Q: The target is a bacterial ABC transporter ATP-binding protein: MKLVVNNIIKIYKGRKVVKGVSLEVNQGEIVGLLGPNGAGKTTSFYMIVGLIKPNGGTIFLDNTDITNYPMYKRAQSGIGYLAQEASVFRKLSIEDNIKSVLQLTKLSKAEQQRKTDELIDEFSLGHIRKNRGDLLSGGERRRTEIARALATSPKFILLDEPFAGVDPIAVEDIQRIVAQLKNKNIGILITDHNVQETLAITDRTYLMFEGGILKSGVPEDLAADEMVRKVYLGRNFELRRKKILEDDDRNMNQELENNNP

The starting nanobody, numbered sequentially along its chain, is: QVQLVESGGGLVQAGASLRLSCAASGSIGRFIIDGIGWYRQAPGKQRELVAAILPFFSTTNYADSVKGRFTISRDRAKNMVYLQMNSLKPEDTAVYYCNFKLFRDGKDYDSWGQGTQVTVSS

This is the structural model for those sequences.
Amino acid sequence: MKLVVNNIIKIYKGRKVVKGVSLEVNQGEIVGLLGPNGAGKTTSFYMIVGLIKPNGGTIFLDNTDITNYPMYKRAQSGIGYLAQEASVFRKLSIEDNIKSVLQLTKLSKAEQQRKTDELIDEFSLGHIRKNRGDLLSGGERRRTEIARALATSPKFILLDEPFAGVDPIAVEDIQRIVAQLKNKNIGILITDHNVQETLAITDRTYLMFEGGILKSGVPEDLAADEMVRKVYLGRNFELRRKKILEDDDRNMNQELENNNP
Amino acid sequence: QVQLVESGGGLVQAGASLRLSCAASGSIGRFIIDGIGWYRQAPGKQRELVAAILPFFSTTNYADSVKGRFTISRDRAKNMVYLQMNSLKPEDTAVYYCNFKLFRDGKDYDSWGQGTQVTVSS
Repeated sequence: MKLVVNNIIKIYKGRKVVKGVSLEVNQGEIVGLLGPNGAGKTTSFYMIVGLIKPNGGTIFLDNTDITNYPMYKRAQSGIGYLAQEASVFRKLSIEDNIKSVLQLTKLSKAEQQRKTDELIDEFSLGHIRKNRGDLLSGGERRRTEIARALATSPKFILLDEPFAGVDPIAVEDIQRIVAQLKNKNIGILITDHNVQETLAITDRTYLMFEGGILKSGVPEDLAADEMVRKVYLGRNFELRRKKILEDDDRNMNQELENNNP
Repeated sequence: QVQLVESGGGLVQAGASLRLSCAASGSIGRFIIDGIGWYRQAPGKQRELVAAILPFFSTTNYADSVKGRFTISRDRAKNMVYLQMNSLKPEDTAVYYCNFKLFRDGKDYDSWGQGTQVTVSS
């Protein structure tokens, strides 16, 4: 399954803020949308989410035109959204934050509990599962919010600044978790002001400049590009890409695939 | 720390079934789990992965040599990992090891059990 954005345009007070942006996200792929302030990054992202209507262009989920779908209809189509602002229910435990989404499903109480336990384990929340949302660190809160977004089993997740407000030491834990979503075959579109942390986990990135796509490609190609360095990264930028789980000898799925003829 | 203890091995005839257990203890909930697996090592051979629970534990995968015969599972409430081995063959004879691939604070941690012997007579 593929999310395809074709030449989306946004006009505010007679000015094209987004001048025709095209991108795509495959299931099981992590795609970045980056750019300096004023490049139209946030506006483009919100048009894909369904918070802002485009003035032109289209958005497709496979063969379905979702350009004019409101957010709830995109969610029903399998597109999850994680907002930048903290959304955790402050007076509920981590466990109850996750159950609150599952309670709206047709799953039995036993199945809801099982899925809750699964998500708590996958997001390394087990030691704090009874803690209230208002007691969580930025990293713990963000992991809880991502776990909650996964409770409905989306095919795509749109992550709005997942590293914002997260302590530097905890960012790597979130990066690892986001990178592991490939094992669920989830397509991810991510935007964040933390360029290095984002490029470290994306398979491809689209860089915006002055309302359009300046360059796209693998993080290494973007980090080496003279124009990208000039307008966004700075001359002294060095990409410090960590090994992603699937490129690592510790990756069991890769190990099994390499050993199976 | 995380400690693993395997059990359930033994001597069986070809075609029989065995269920291996791996008891996990310690501070597992403080780690991101990158994978849980059963490895085996036959005499004179390299250790090989035969079954895995991948990140986001609803997903499992298997070596071709055991697909359809072996099933990996986990009981989170009991902190147990299981390998159900059906239709055992002499070539399944090996020491079987439970393994957790763990991650925390930028560091990798691997935890291994001591192993349990499985012998399948022809």

A: Every structure and outcome here comes from computation rather than experiment.

Q: What happens to affinity when I32P, D34S and D110E are introduced into the binder?

A: Predicted affinity falls sharply, with no reliable binding pose. In CDR1, I32 rests against target D173, R176 and I177, while D34 forms salt bridges with target R176 and R250 and hydrogen-bonds to Q180. CDR3's D110 also pairs with R250. Serine removes a charge and proline constrains the backbone, so either could be responsible.

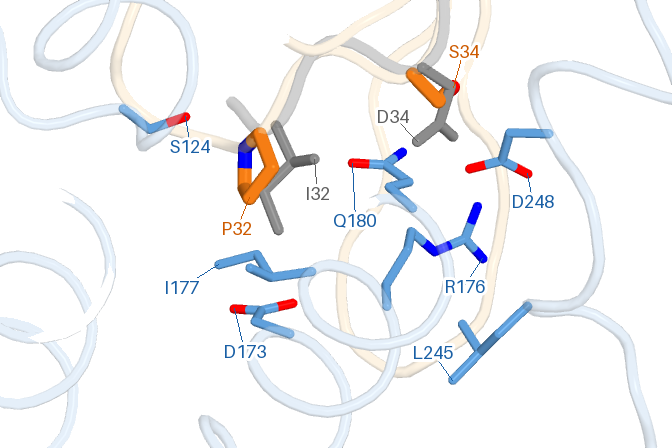
I32P and D34S near target D173, R176, I177 and Q180, with old side chains gray, new ones orange and target residues blue. Throughout, dashed lines are the polar contacts of just the one model drawn; the text counts only contacts that most of the models share.

Q: Would you keep the G37F variant or drop it?

A: Drop it; predicted binding suffers badly. G37, in CDR1, only grazes target M252, and the variant has no dependable pose. There is probably no room for a ring here.

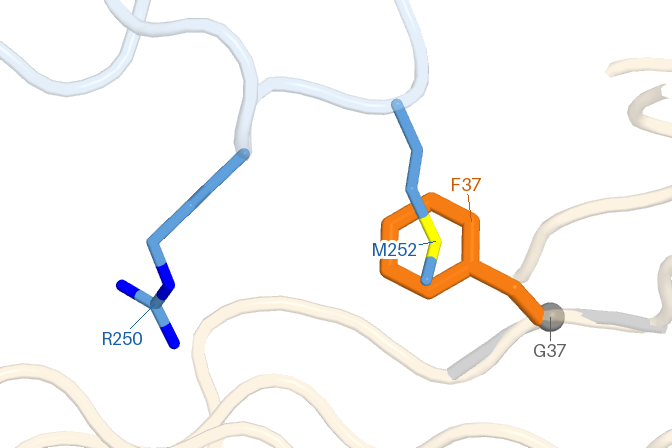
G37F overlaid on the earlier pose, beside target R250 and M252.

Q: Does R30H with D34T and L54Q retain, exceed or fall short of the working design's binding?

A: It falls far short in the prediction, with no convincing placement. R30 lies against target H127, and CDR2's L54 against target M252 and N253. Threonine cannot reproduce D34's salt bridges, and glutamine makes a greasy contact polar, but their effects cannot be separated.

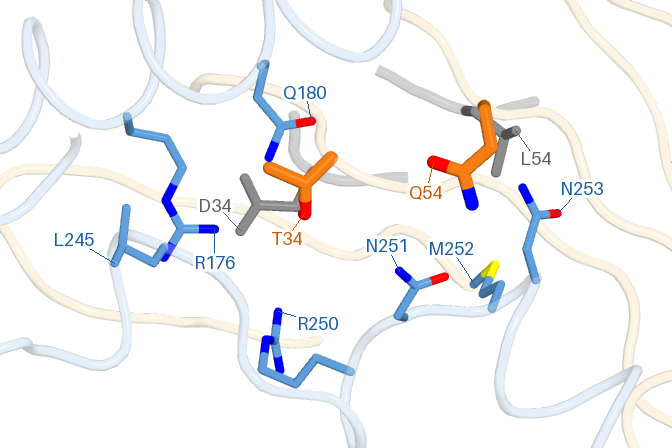
D34T and L54Q near target R176, Q180, R250, M252 and N253.

Q: Does the variant with R30I, F57Y and G106N bind less well than the working design?

A: Yes, far less well in the model, which cannot place it confidently. R30 meets target H127, CDR2's F57 leans on target E122, and CDR3's G106 brushes target E172 and D173. Losing glycine's flexibility might matter, but these contacts identify no culprit.

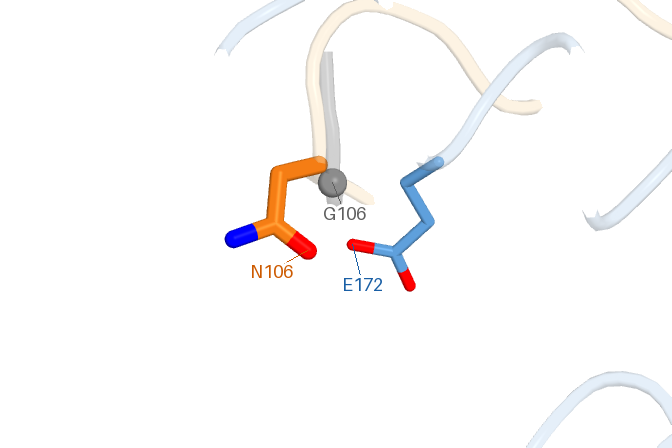
G106N beside target E172.

Q: Would D34I, K101R and F103R together count as affinity-maturing?

A: No, they greatly erode predicted affinity and leave the pose uncertain. In CDR3, K101 lies along target R250 and M252, and F103 along target E172 and R176. Removing D34's negative charge while adding a positive one near the target's arginines plausibly creates repulsion.

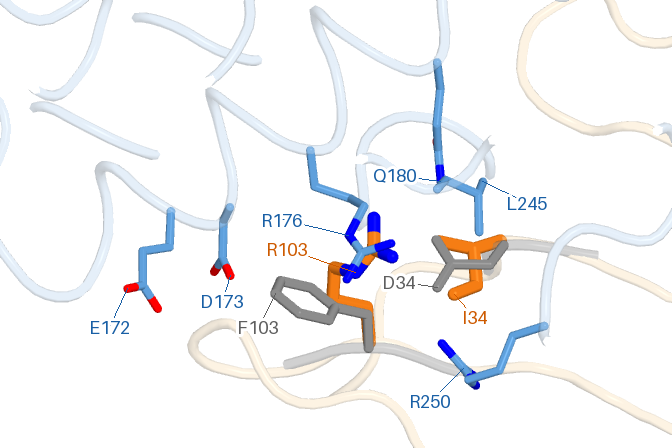
F103R and D34I overlaid on the earlier pose, near target E172, R176 and R250.

Q: If G37L and R104G were made, would binding suffer?

A: Yes, predicted binding suffers heavily, and no credible pose emerges. CDR3's R104 has only slight contact with target D173. Leucine, like phenylalanine earlier, may crowd position 37 beside target M252, though R104G could also contribute.

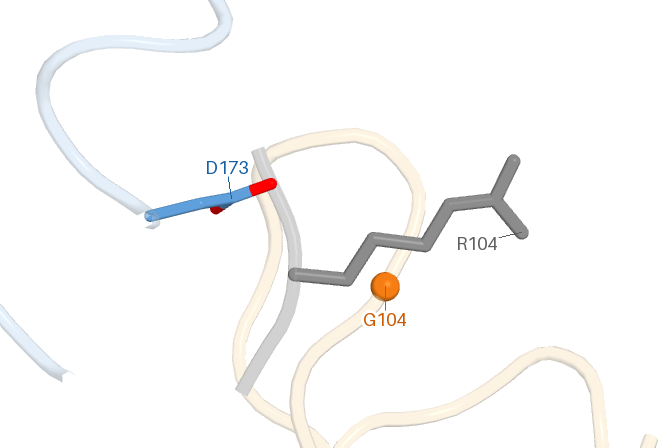
R104G overlaid on the earlier pose, beside target D173.

Q: What happens to affinity with I32V, G35E and A52V?

A: Predicted affinity drops steeply, with no settled pose. Valine shortens I32's reach toward target D173, R176 and I177. CDR1's G35 skims target M252 and CDR2's A52 sits against it, so enlarging them may crowd that methionine.

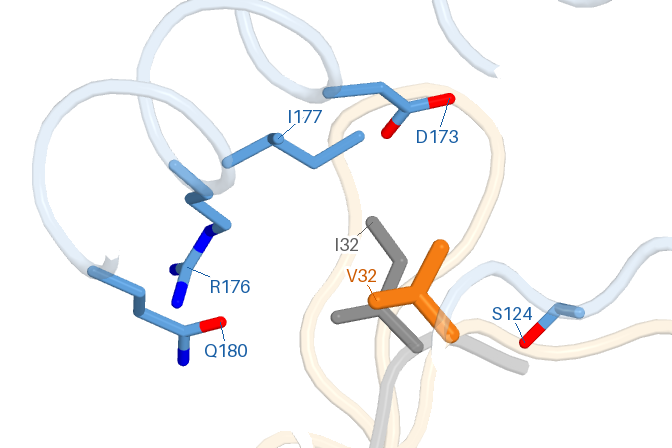
I32V near target D173, R176 and I177.

Q: Would you keep or drop L54A with Y109D?

A: Drop it; modelled binding is far weaker and the placement unreliable. Alanine removes most of the side chain meeting target M252 and N253. CDR3's Y109 hydrogen-bonds to target R250 through its backbone, which aspartate could also do, so any harm there may be indirect.

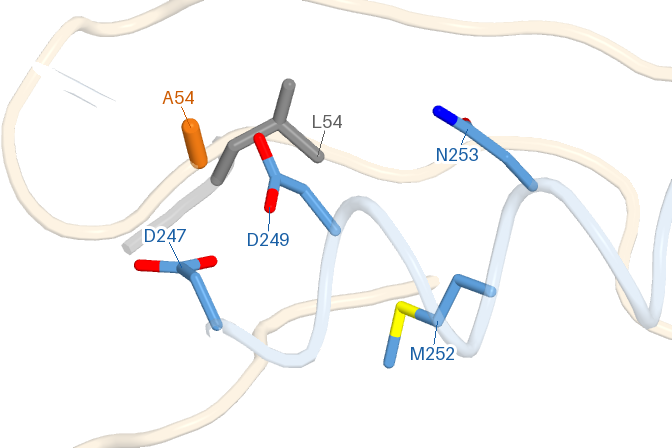
L54A near target M252 and N253.

Q: Does D108R retain, exceed or fall short of the working design's binding?

A: It exceeds it in the prediction and becomes the working design. In CDR3, D108 forms salt bridges with target R176 and R250. Arginine pairs with target D248 and D249 instead and still lies against R250, despite the like charges of R250 and K242. Those acidic partners apparently compensate, even as binder D34 ends up near D248 and L54 loses touch with target M252.

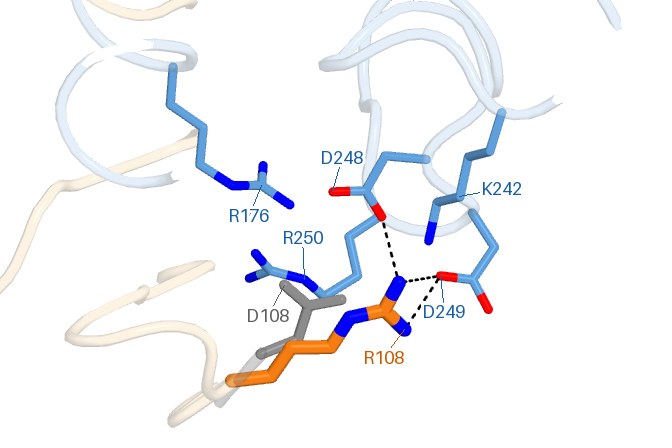
D108R among target R176, K242, D248, D249 and R250.

Q: Does adding L102D and D105R make it bind less well?

A: Yes, much less well by prediction, with no trustworthy pose. Both sit in CDR3: L102's backbone hydrogen-bonds to target R250, while D105 touches target I169 and bonds through its backbone to D173. Arginine should relieve D105's repulsion with D173, so the contacts don't readily explain the loss.

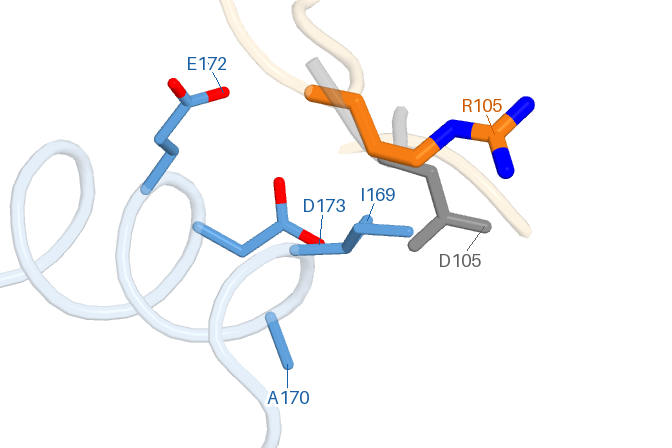
D105R near target I169, E172 and D173.

Q: Would F31Y, F56I and L102G together mature affinity?

A: Yes, predicted affinity improves greatly, and all three carry forward. In CDR2, F56 contacts target E122, F123, Q180, L181 and K184. Isoleucine keeps F123, L181 and K184, reaches L150 and makes a backbone hydrogen bond to E122, so a branched side chain may fit this largely hydrophobic helical patch better.

In CDR1, Y31 gives up F31's backbone bond to target S124, but binder R30 gains one, and I32 reaches target F123 and R143. G102 has no steady contact, and binder D34 loses its salt bridge to target R176. No single substitution can take the credit.

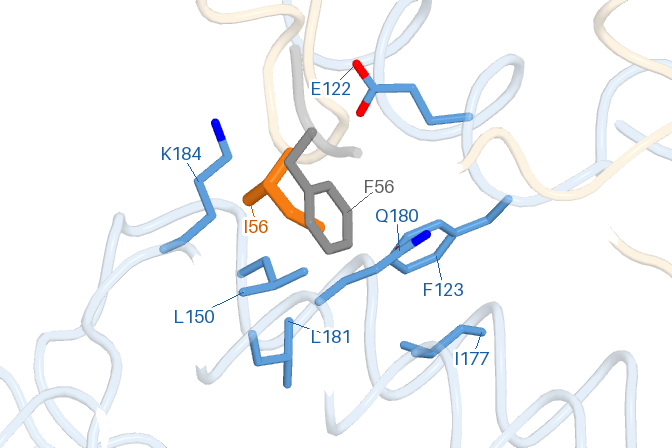
F56I among target E122, F123, L150, L181 and K184.

Q: If G29A and F57V were made, would binding suffer?

A: Yes, severely in the model, which finds no reliable pose. CDR1's G29 now makes a backbone hydrogen bond to target S124, and F57 spreads across target K115, L119, L150 and A151. Valine probably covers too little of that surface, and alanine may strain CDR1.

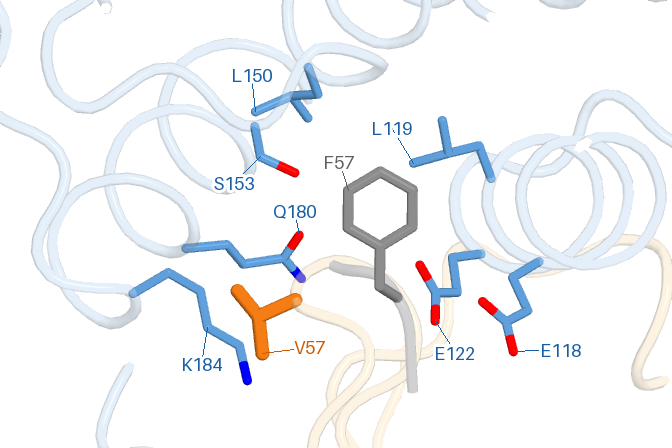
F57V overlaid on the earlier pose, near target L119, E122 and L150.

Q: What happens to affinity with L54D and R108S?

A: Computed affinity falls a long way, and the pose is uncertain. R108 now lies against target R176 and D248, hydrogen-bonding to the latter's backbone, a reach serine lacks. Aspartate at 54 puts a charge beside target M252, which may be the greater problem, though neither is tested alone.

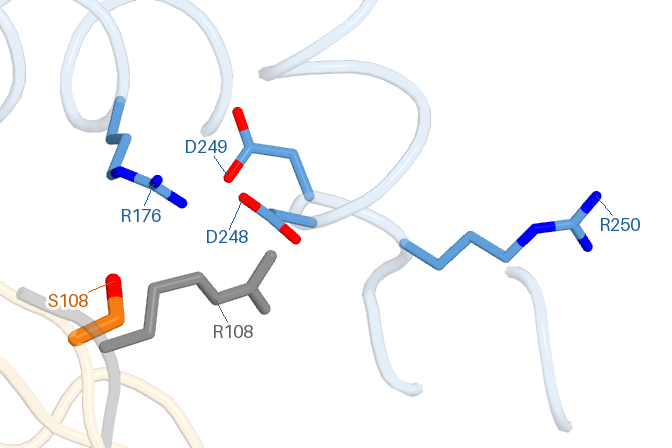
R108S overlaid on the earlier pose, near target R176, D248 and R250.

Q: Would you keep or drop D105F with R108T?

A: Keep it; predicted binding improves, making this the working design. F105 preserves the contact with target I169 and the backbone bond to D173, without aspartate's repulsion. T108 leaves target R176 and D248 to rest on R250, which also gains a salt bridge from binder D34, contact from K101 and a backbone bond from G102. Relieving like charges at both positions may be what helps.

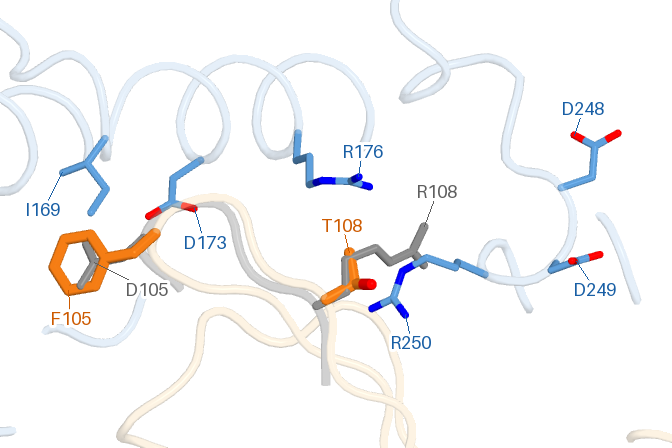
R108T and D105F near target I169, D173, R176 and R250.

Q: Does F103L retain, exceed or fall short of the working design's binding?

A: It falls far short in the prediction, with no dependable placement. F103 now spans target D173, R176, I177 and Q180 along a helix. Leucine is also hydrophobic, so the ring's size or flatness probably matters.

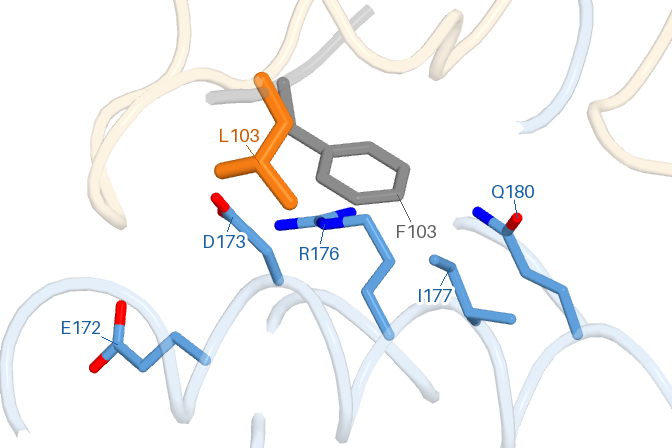
F103L near target D173, R176, I177 and Q180.

Q: Which design is best overall?

A: The one carrying F31Y, F56I, L102G, D105F and D108T relative to the start. It is predicted to bind far better, with a confidently modelled interface: QVQLVESGGGLVQAGASLRLSCAASGSIGRYIIDGIGWYRQAPGKQRELVAAILPIFSTTNYADSVKGRFTISRDRAKNMVYLQMNSLKPEDTAVYYCNFKGFRFGKTYDSWGQGTQVTVSS

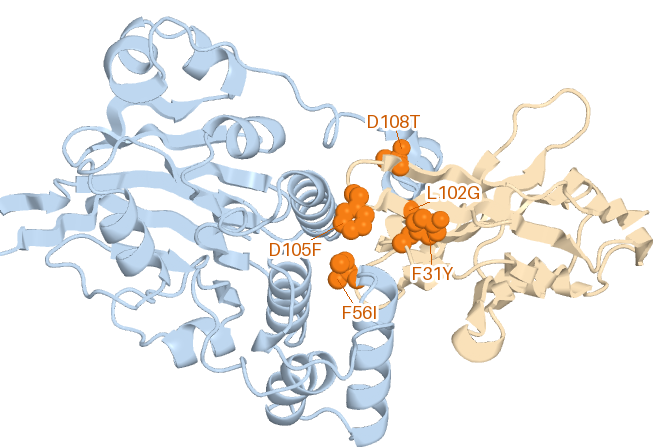
The final complex, with the target pale blue, the binder pale orange and side chains that differ from the start as orange spheres.

Q: What does this target want from a binder?

A: The predictions favor hydrophobic side chains against its helices: binder I56 and F57 over target L119, F123, L150 and L181, I32 by F123 and I177, a ring at 103 along R176 and I177, and F105 by I169. Target M252 appears to suit binder L49 and L54, with small residues at 35, 37 and 52.

Polar contacts complete the modelled interface. Binder D34 holds target Q180 and R250, and CDR3's backbone also bonds to R250. In the framework, R74 and R76 pair with target D121, and Y39 hydrogen-bonds to target E255, though these positions go untested. Position 108 needs no negative charge, since arginine and threonine both appear in improved designs.

The clearest things to avoid are bulk at 37 and leucine in place of F103. Replacing D34 or L54, or shrinking F57, also looks unfavorable, but that evidence comes only from combined substitutions.